Mutating an antibody Fv against a cohesin domain-containing protein

The target is a cohesin domain-containing protein from Acidobacteriota: MTQPAGSTFAVNVLLTGAQNVYSVPLQVSYDPKVLQVVNVSNGGLLSQDGQAVALVHRDDEQSGALQITATRPPGSAGISGQGAVVTLTFMAKASGQSTLTISKGGAKDPSMQSLPVSGAVATVTVQ

The starting Fv, numbered sequentially along each chain, with H: and L: distinguishing heavy and light residues from the target's, is: VH: EVQLVESGGGLVQPGGSLRLSCAASGFTLSNYFMHWVRQAPGKGLEWVASIWSDVGSTYYADSVKGRFTISADTSKNTAYLQMNSLRAEDTAVYYCARDRKGINRLPFYYWGQGTLVTVSS VL: DIQMTQSPSSLSASVGDRVTITCRASQSVYNLFAWYQQKPGKAPKLLIYSASNLQSGVPSRFSGSRSGTDFTLTISSLQPEDFATYYCQQLISVPYTFGQGTKVEIK

In silico complex, binder last:
């Protein structure tokens, strides 16, 4: 995707084929010389039944590592379907290319059992 | 304690040049979004320029593009605004400002006291 | 460029009054929006970030809200130290335009 320098844009982190998902820890790697994280918000998938989602995040701007955990309420059932887990908002700070690498490793069902999920890679070009 | 101190303002003739300095303390300039904002006497705030101090990416208001240059010297922990080809309408108090840091970082949280630039023949 | 239109340009109010200042963006800026306070001879001070979040150290009588492209700053009970000029600012894209300001004066 291509973004003008000085602009702000959003990226949805999608899950497809989710079955019984309770908690999704995410790690997002980006080039901090090209992109700046300016917001992290709920994407809607884990709250599609109306329940709240706990969203905990930490951004290491020096390494370009953003850690997020999205978790359904204690004791709730998992969610099945597809959609956005979180929405990431970036500012395009410098011309160049940034790879966005999204790891979803460690997604858990309500019994804290691991679920098979795949990572994602995207390229953002800033002009 | 974070502080920003502007200096370098003064009286200059149209077509002249000045360099403003924004000396930062209480934080390291790298990895911050630094800004210059001006205010003409009796008027509102006008954004002038911004720089990401780590990568040197710069942004300018159309009214100053091609005449002003924002820069940062991390070894001196100081941001600068080089102002060339000055015009009467550039007369203002010039503030430097820094972002608030964190996830919701873009607003201008720290400001200096301002330095007055007067462009008059 | 995104225009930020404040209203009113000035108002007179008494201590204890509820004061409301509005700002309209010419296009969507989502919550990338701030309010600032400026007293004569002083630098601006950040009051509200992300449209509705109170900056640390700002009194709880200040609040911000958004409805679409319309933004509101409210002072629930005006105090003597609140007589100042207030500015809105969009932060979605450069140029980071400010509103023209609203001066709040003692009645």
């Amino acid at each position: 995707m291509t973004q003008p320098a000085g602009s702000t844009f959003a990226v949805n982190v999608l899950l497809t084929g989710a079955q019984n998902v309770y908690s999704v820890p995410l790690q997002v790697s980006y080039d901090p010389k090209v992109l700046q994280v300016v917001n992290v918000s709920n994407g809607g998938l884990l709250s599609q039944d109306g329940q709240a989602v706990a969203l905990v995040h930490r951004d290491d701007e020096q390494s370009g590592a953003l850690q997020i955990t999205a978790t359904r309420p204690p004791g709730s059932a998992g969610i099945s379907g597809q959609g956005a887990v979180v929405t990431l908002t970036f500012m395009a700070k410098a011309s160049g290319q940034s790879t966005l690498t999204i790891s979803k490793g460690g997604a858990k069902d309500p019994s804290m059992q691991s679920l098979p999920v795949s990572g994602a890679v995207a390229t953002v070009t800033v002009q | 304690e974070v502080q920003l101190v502007e200096s370098g303002g003064g009286l200059v003739q149209p077509g002249g040049s000045l360099r403003l300095s924004c000396a930062a303390s209480g934080f390291t300039l790298s990895n911050y979004f630094m800004h210059w904002v001006r205010q003409a006497p009796g008027k509102g705030l006008e954004w002038v320029a911004s720089i990401w101090s780590d990568v040197g990416s710069t942004y300018y208001a159309d009214s100053v593009k091609g005449r002003f240059t924002i820069s940062a010297d991390t070894s001196k922990n100081t941001a600068y605004l080089q102002m060339n080809s000055l015009r009467a309408e550039d007369t203002a108090v010039y503030y430097c400002a820094r972002d608030r840091k964190g996830i919701n970082r873009l607003p201008f949280y720290y400001w200096g006291q301002g330095t007055l630039v007067t462009v008059s023949s | 460029d995104i225009q930020m239109t404040q209203s009113p340009s000035s108002l007179s109010a008494s201590v204890g009054d509820r004061v409301t200042i509005t700002c309209r963006a010419s296009q969507s800026v989502y919550n990338l929006f701030a309010w600032y306070q400026q007293k004569p001879g002083k630098a601006p001070k950040l009051l509200i970030y992300s449209a509705s979040n109170l900056q640390s150290g700002v009194p709880s009588r200040f609040s911000g809200s958004r409805s679409g492209t319309d933004f509101t700053l409210t002072i629930s009970s005006l105090q003597p130290e609140d007589f100042a000029t207030y500015y809105c600012q969009q932060l979605i894209s450069v140029p980071y335009t400010f509103g023209q300001g609203t001066k709040v004066e003692i009645k």

Nothing here is measured in a lab; every structure and every effect is a computed prediction.

Would L:Y96F, at a CDR-L3 tyrosine that grazes target Met91, compromise the binder's hold? Unlikely; the hold is predicted to tighten, and this variant becomes the template, the design on which further mutations are made. L:Phe96 settles against Met91, plausibly because a ring without a hydroxyl better suits that nonpolar side chain. Heavy-chain contacts also rearrange, with H:Arg100 replacing H:Arg105 in a salt bridge to target Glu61.

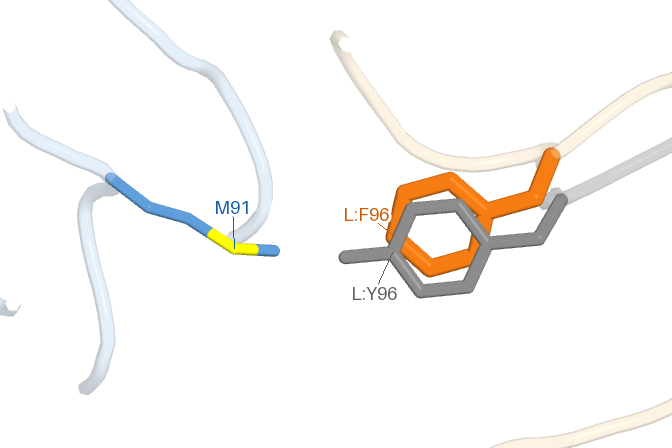
L:Y96F beside target Met91, with the old side chain gray, the new one orange and the target blue. Dashes in these pictures mark polar contacts in a single prediction; the text goes by what most predictions agree on, which may be fewer bonds.

Do H:W52D and L:Y30K disrupt association, given that the CDR-H2 tryptophan lies against target Gln36 and Lys93 while the CDR-L1 tyrosine has no stable contact? Yes, predicted association suffers badly, and the template stays. The variant cannot be placed reliably on the target. Losing the broad indole surface is the likelier cause, though neither mutation is tested alone.

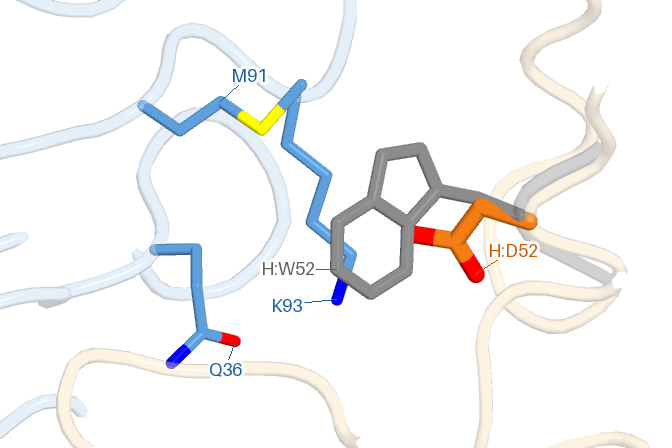
H:W52D laid onto the template's pose, with target Gln36, Met91 and Lys93.

Would L:V94T with L:F96Y outcompete the template, whose CDR-L3 valine touches target Gly6 and shares a backbone hydrogen bond with it, and whose phenylalanine meets Met91? No, it is predicted to lose, and both mutations are dropped. L:Thr94 keeps the hydrogen bond but loses the packing, and the restored tyrosine only brushes Gly6 and Met91. Each adds a hydroxyl where nonpolar contact may serve better.

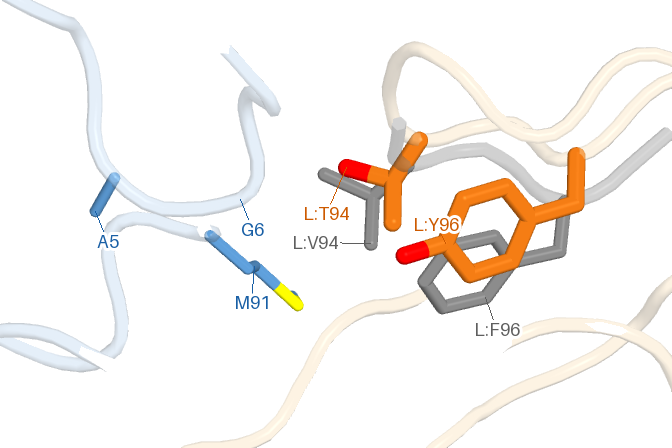
L:V94T and L:F96Y with target Ala5, Gly6 and Met91.

What happens to binding when L:V94T alone replaces the valine lying against target Gly6? Predicted binding deteriorates, so the template stands. Again the backbone bond survives and the packing goes. Threonine is about valine's size, which points to polarity as the cost in this template.

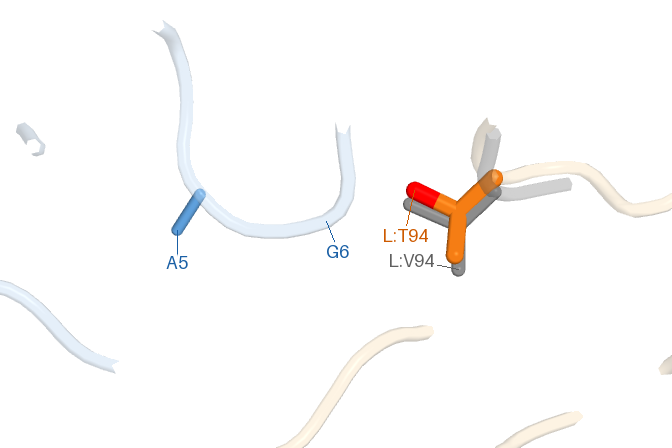
L:V94T with target Ala5 and Gly6.

How do H:F33L and L:S93R rate for affinity, when the CDR-H1 phenylalanine rests on target Met91 and the CDR-L3 serine skims Gly6 and Ser7? Positive, by prediction, and the pair enters the template. H:Leu33 still covers Met91, L:Arg93 now lies against Ser7, and H:Arg105 gains a backbone hydrogen bond with target Val38. Arginine's reach may add contact, or the smaller leucine may let neighbours settle; the credit cannot be divided.

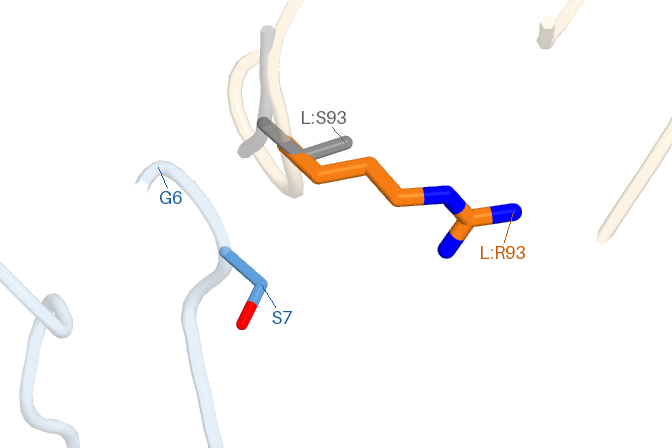
L:S93R with target Gly6 and Ser7.

Would H:Y59G loosen the hold, removing a CDR-H2 tyrosine that covers target Ala5, Gly6 and Met91 and hydrogen-bonds to the Lys93 backbone? Yes, the modelled hold weakens greatly, and the tyrosine is kept. Glycine makes no lasting contact, and H:Leu33 also comes off Met91. The ring probably ties two stretches of the target together, which a residue without a side chain cannot do.

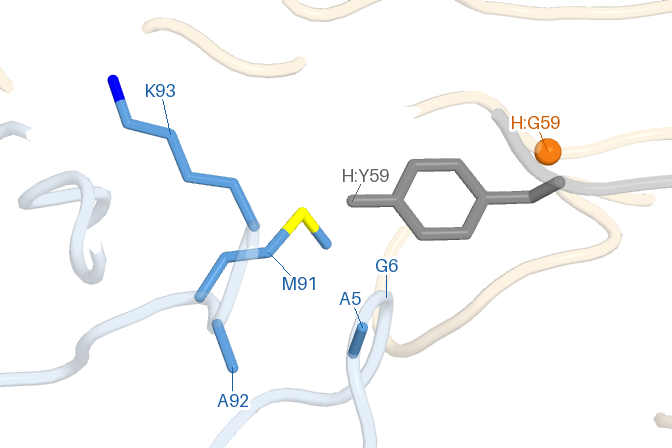
H:Y59G with target Ala5, Gly6, Met91, Ala92 and Lys93.

Is association disrupted by H:D54S with L:F96V, replacing a CDR-H2 aspartate salt-bridged to target Lys93 and a phenylalanine that now only grazes Met91? Yes, severely in the prediction, and neither is retained. Neither new residue holds a contact. Losing the charge pair seems the main cost, though shrinking the light-chain side chain may contribute.

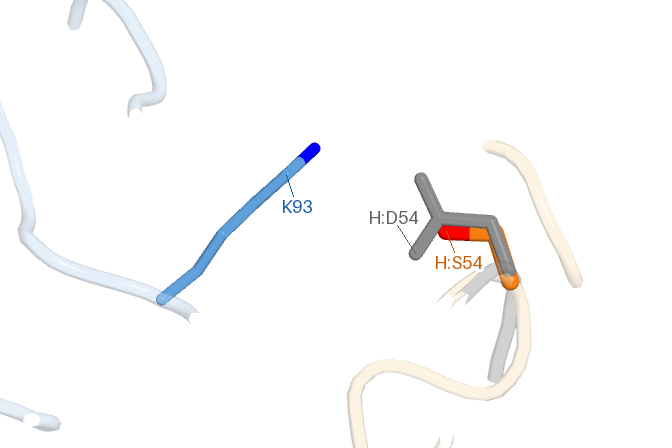
H:D54S with target Lys93.

Would H:W52Y with H:V55Y outcompete the template, where the tryptophan spans target Gln36, Met91 and Lys93 and the nearby CDR-H2 valine touches Lys33? No, it is expected to lose by a wide margin and is set aside. No dependable pose emerges, so contacts cannot explain why. Tyrosine may cover too little in the tryptophan's place, or be too bulky in the valine's.

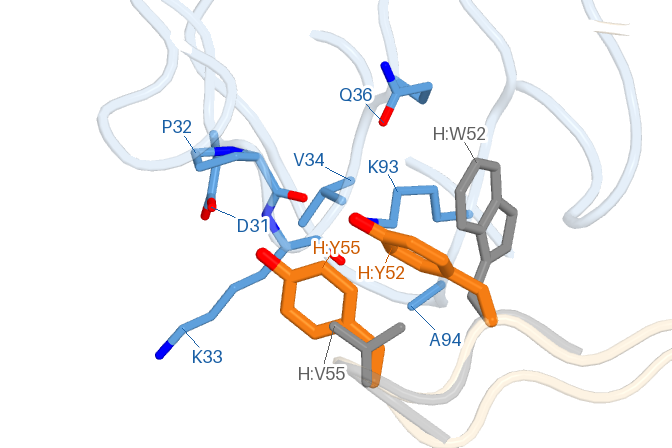
H:W52Y and H:V55Y laid onto the template's pose, with target residues including Lys33, Gln36 and Lys93.

What becomes of binding with H:I103M and L:I92Y, when the first isoleucine, in CDR-H3, rests on target Asn39, Val40 and His57 and the second, in CDR-L3, hydrogen-bonds through its backbone to Thr8? Computed binding declines, and the template is unchanged. H:Met103 keeps Val40 and His57 and trades packing on Asn39 for a backbone bond. L:Tyr92 keeps its bonds and leans on Thr8, which L:Leu32 no longer does. The ring may displace that leucine, but the contacts give no clear cause.

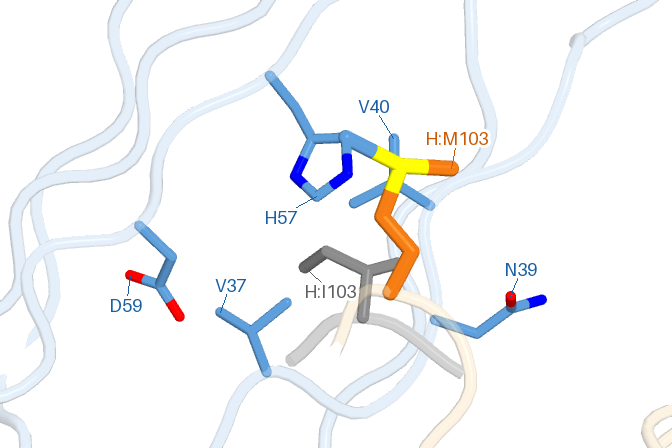
H:I103M with target residues including Asn39, Val40 and His57.

Is L:L32K, at a CDR-L1 leucine nestled against target Thr8 and Thr89, positive, negative or null for affinity? Strongly negative, as modelled, so leucine stays. The pose shifts, with the lysine hydrogen-bonding to the target's Val38 backbone and touching Asn39, while the heavy chain loses contacts at Ala5, Val40 and Met91. The charge presumably fits poorly in the leucine's place and finds partners at the expense of the wider fit.

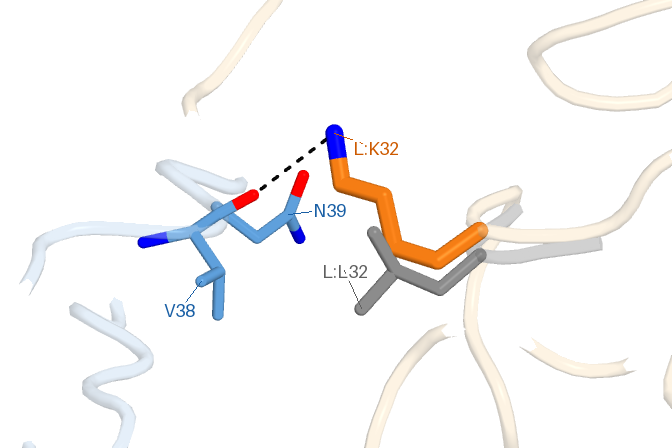
L:L32K with target Val38 and Asn39, the old binder laid onto the new pose.

Would H:S57T and H:L106R compromise the hold, given that the CDR-H2 serine hydrogen-bonds to the target's Lys93 backbone and the CDR-H3 leucine sits on Val38? Yes, a much weaker hold is predicted, and both are discarded. H:Thr57 preserves the bond, whereas H:Arg106 finds no steady partner. Exchanging a hydrophobic contact for a charge is the likelier culprit, although the threonine is not cleared.

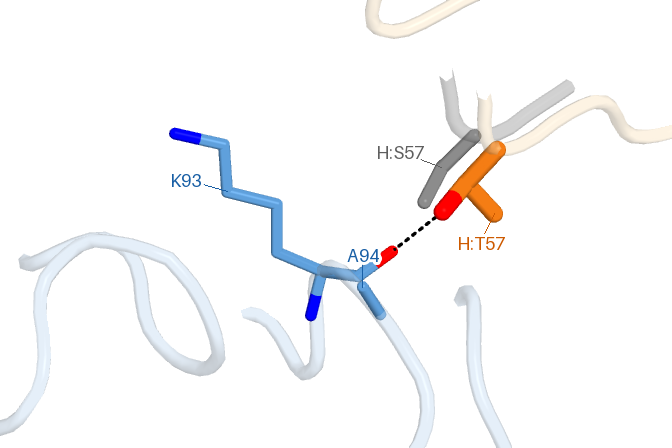
H:S57T with target Lys93 and Ala94.

Does L:V94E, at the valine that touches and backbone-bonds to target Gly6, disrupt association? Yes, modelled association falls sharply, and valine remains. The variant has no trustworthy pose. A longer, charged side chain is probably hard to accommodate so close to the target's backbone.

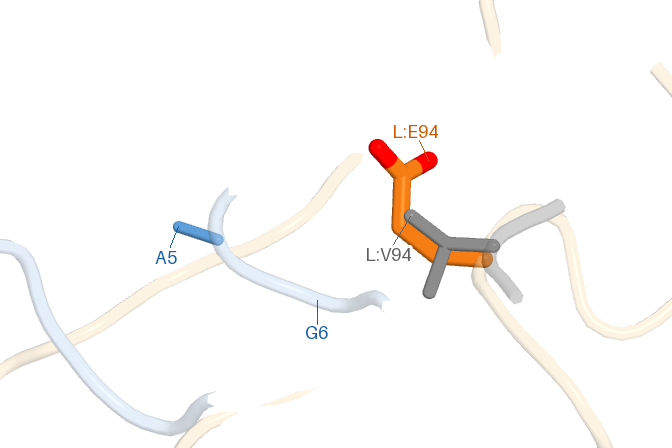
L:V94E with target Ala5 and Gly6.

Would H:I103Q outcompete the template, whose isoleucine lies against target Asn39, Val40 and His57? Yes, it is predicted to, and it becomes the template. Glutamine stays against Asn39 and His57 while hydrogen-bonding to both and to the Val40 backbone. Its amide apparently satisfies polar groups that the side chains of isoleucine and methionine can only cover.

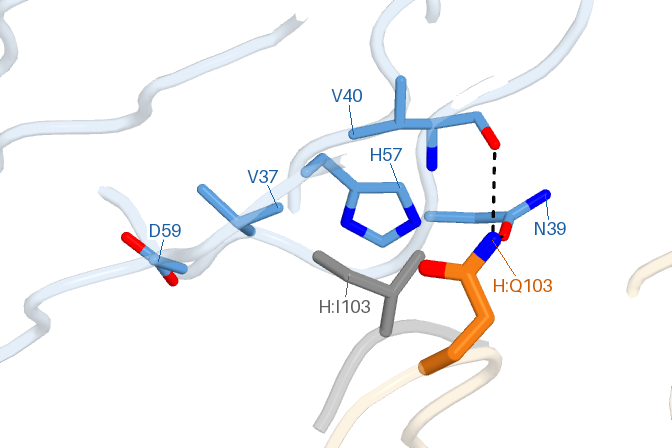
H:I103Q with target residues including Asn39, Val40 and His57.

What happens when this template carries L:V94T, at the valine still resting on target Gly6? Predicted binding stays about level, and the mutation is not adopted. As before, threonine retains the backbone bond without the packing. The glutamine's new bonds may cushion a loss that mattered earlier.

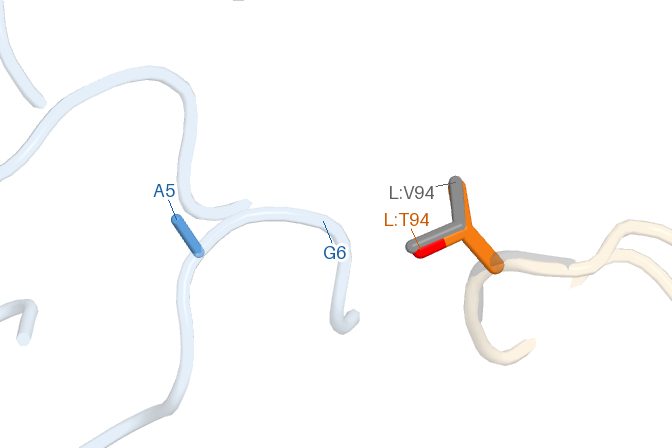
L:V94T beside target Ala5 and Gly6.

How does L:L91V with L:V94T rate for affinity, when the CDR-L3 leucine scarcely reaches target Thr8 and the valine rests on Gly6? Roughly null, by prediction, so the template stands. L:Val91 is just as marginal at Thr8, and L:Thr94 again keeps only its backbone bond. The leucine's extra length seems to add little.

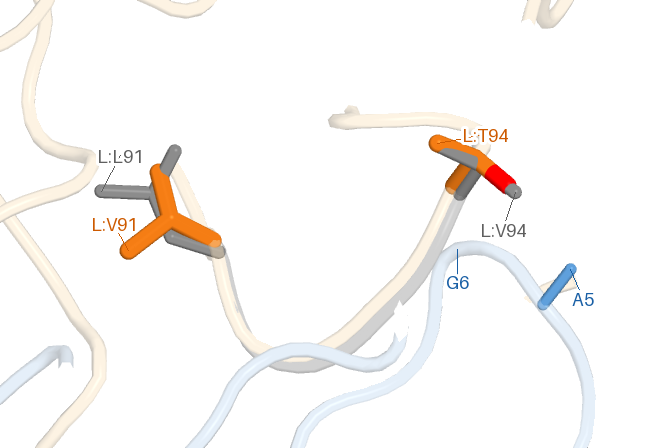
L:V94T and L:L91V with target Ala5 and Gly6.

The best design overall carries H:F33L, H:I103Q, L:S93R and L:Y96F. Its interface is confidently modelled, and it is predicted to bind far better than the start: VH: EVQLVESGGGLVQPGGSLRLSCAASGFTLSNYLMHWVRQAPGKGLEWVASIWSDVGSTYYADSVKGRFTISADTSKNTAYLQMNSLRAEDTAVYYCARDRKGQNRLPFYYWGQGTLVTVSS VL: DIQMTQSPSSLSASVGDRVTITCRASQSVYNLFAWYQQKPGKAPKLLIYSASNLQSGVPSRFSGSRSGTDFTLTISSLQPEDFATYYCQQLIRVPFTFGQGTKVEIK

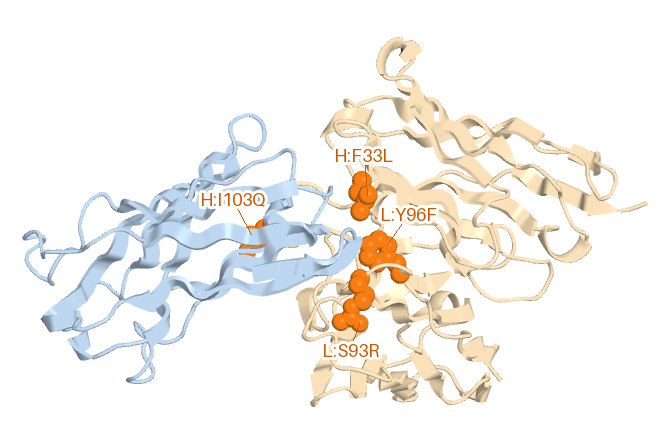
The final complex, with the target pale blue, the binder pale orange and side chains that differ from the start as orange spheres.

What does this target want from a binder? Around target Met91 and Lys93, the predictions favor the broad aromatics H:Trp52 and H:Tyr59, an acid at H:Asp54, and nonpolar support from H:Leu33 and L:Phe96, though the evidence for the tryptophan, aspartate and leucine comes from paired mutations. At target Asn39 and His57 they favor a hydrogen-bonding amide, H:Gln103, with hydrophobic H:Leu106 on nearby Val38. Along target Gly6 to Thr8 they favor backbone bonds from L:Ile92 and L:Val94, nonpolar L:Leu32, and possibly the reach of L:Arg93.

The predictions argue against stripping the CDR-H2 rings or salt bridge, and against putting a charge in place of L:Leu32, L:Val94 or, less certainly, H:Leu106. Even threonine in place of L:Val94 is at best neutral, and whether it is tolerated depends on the rest of the design.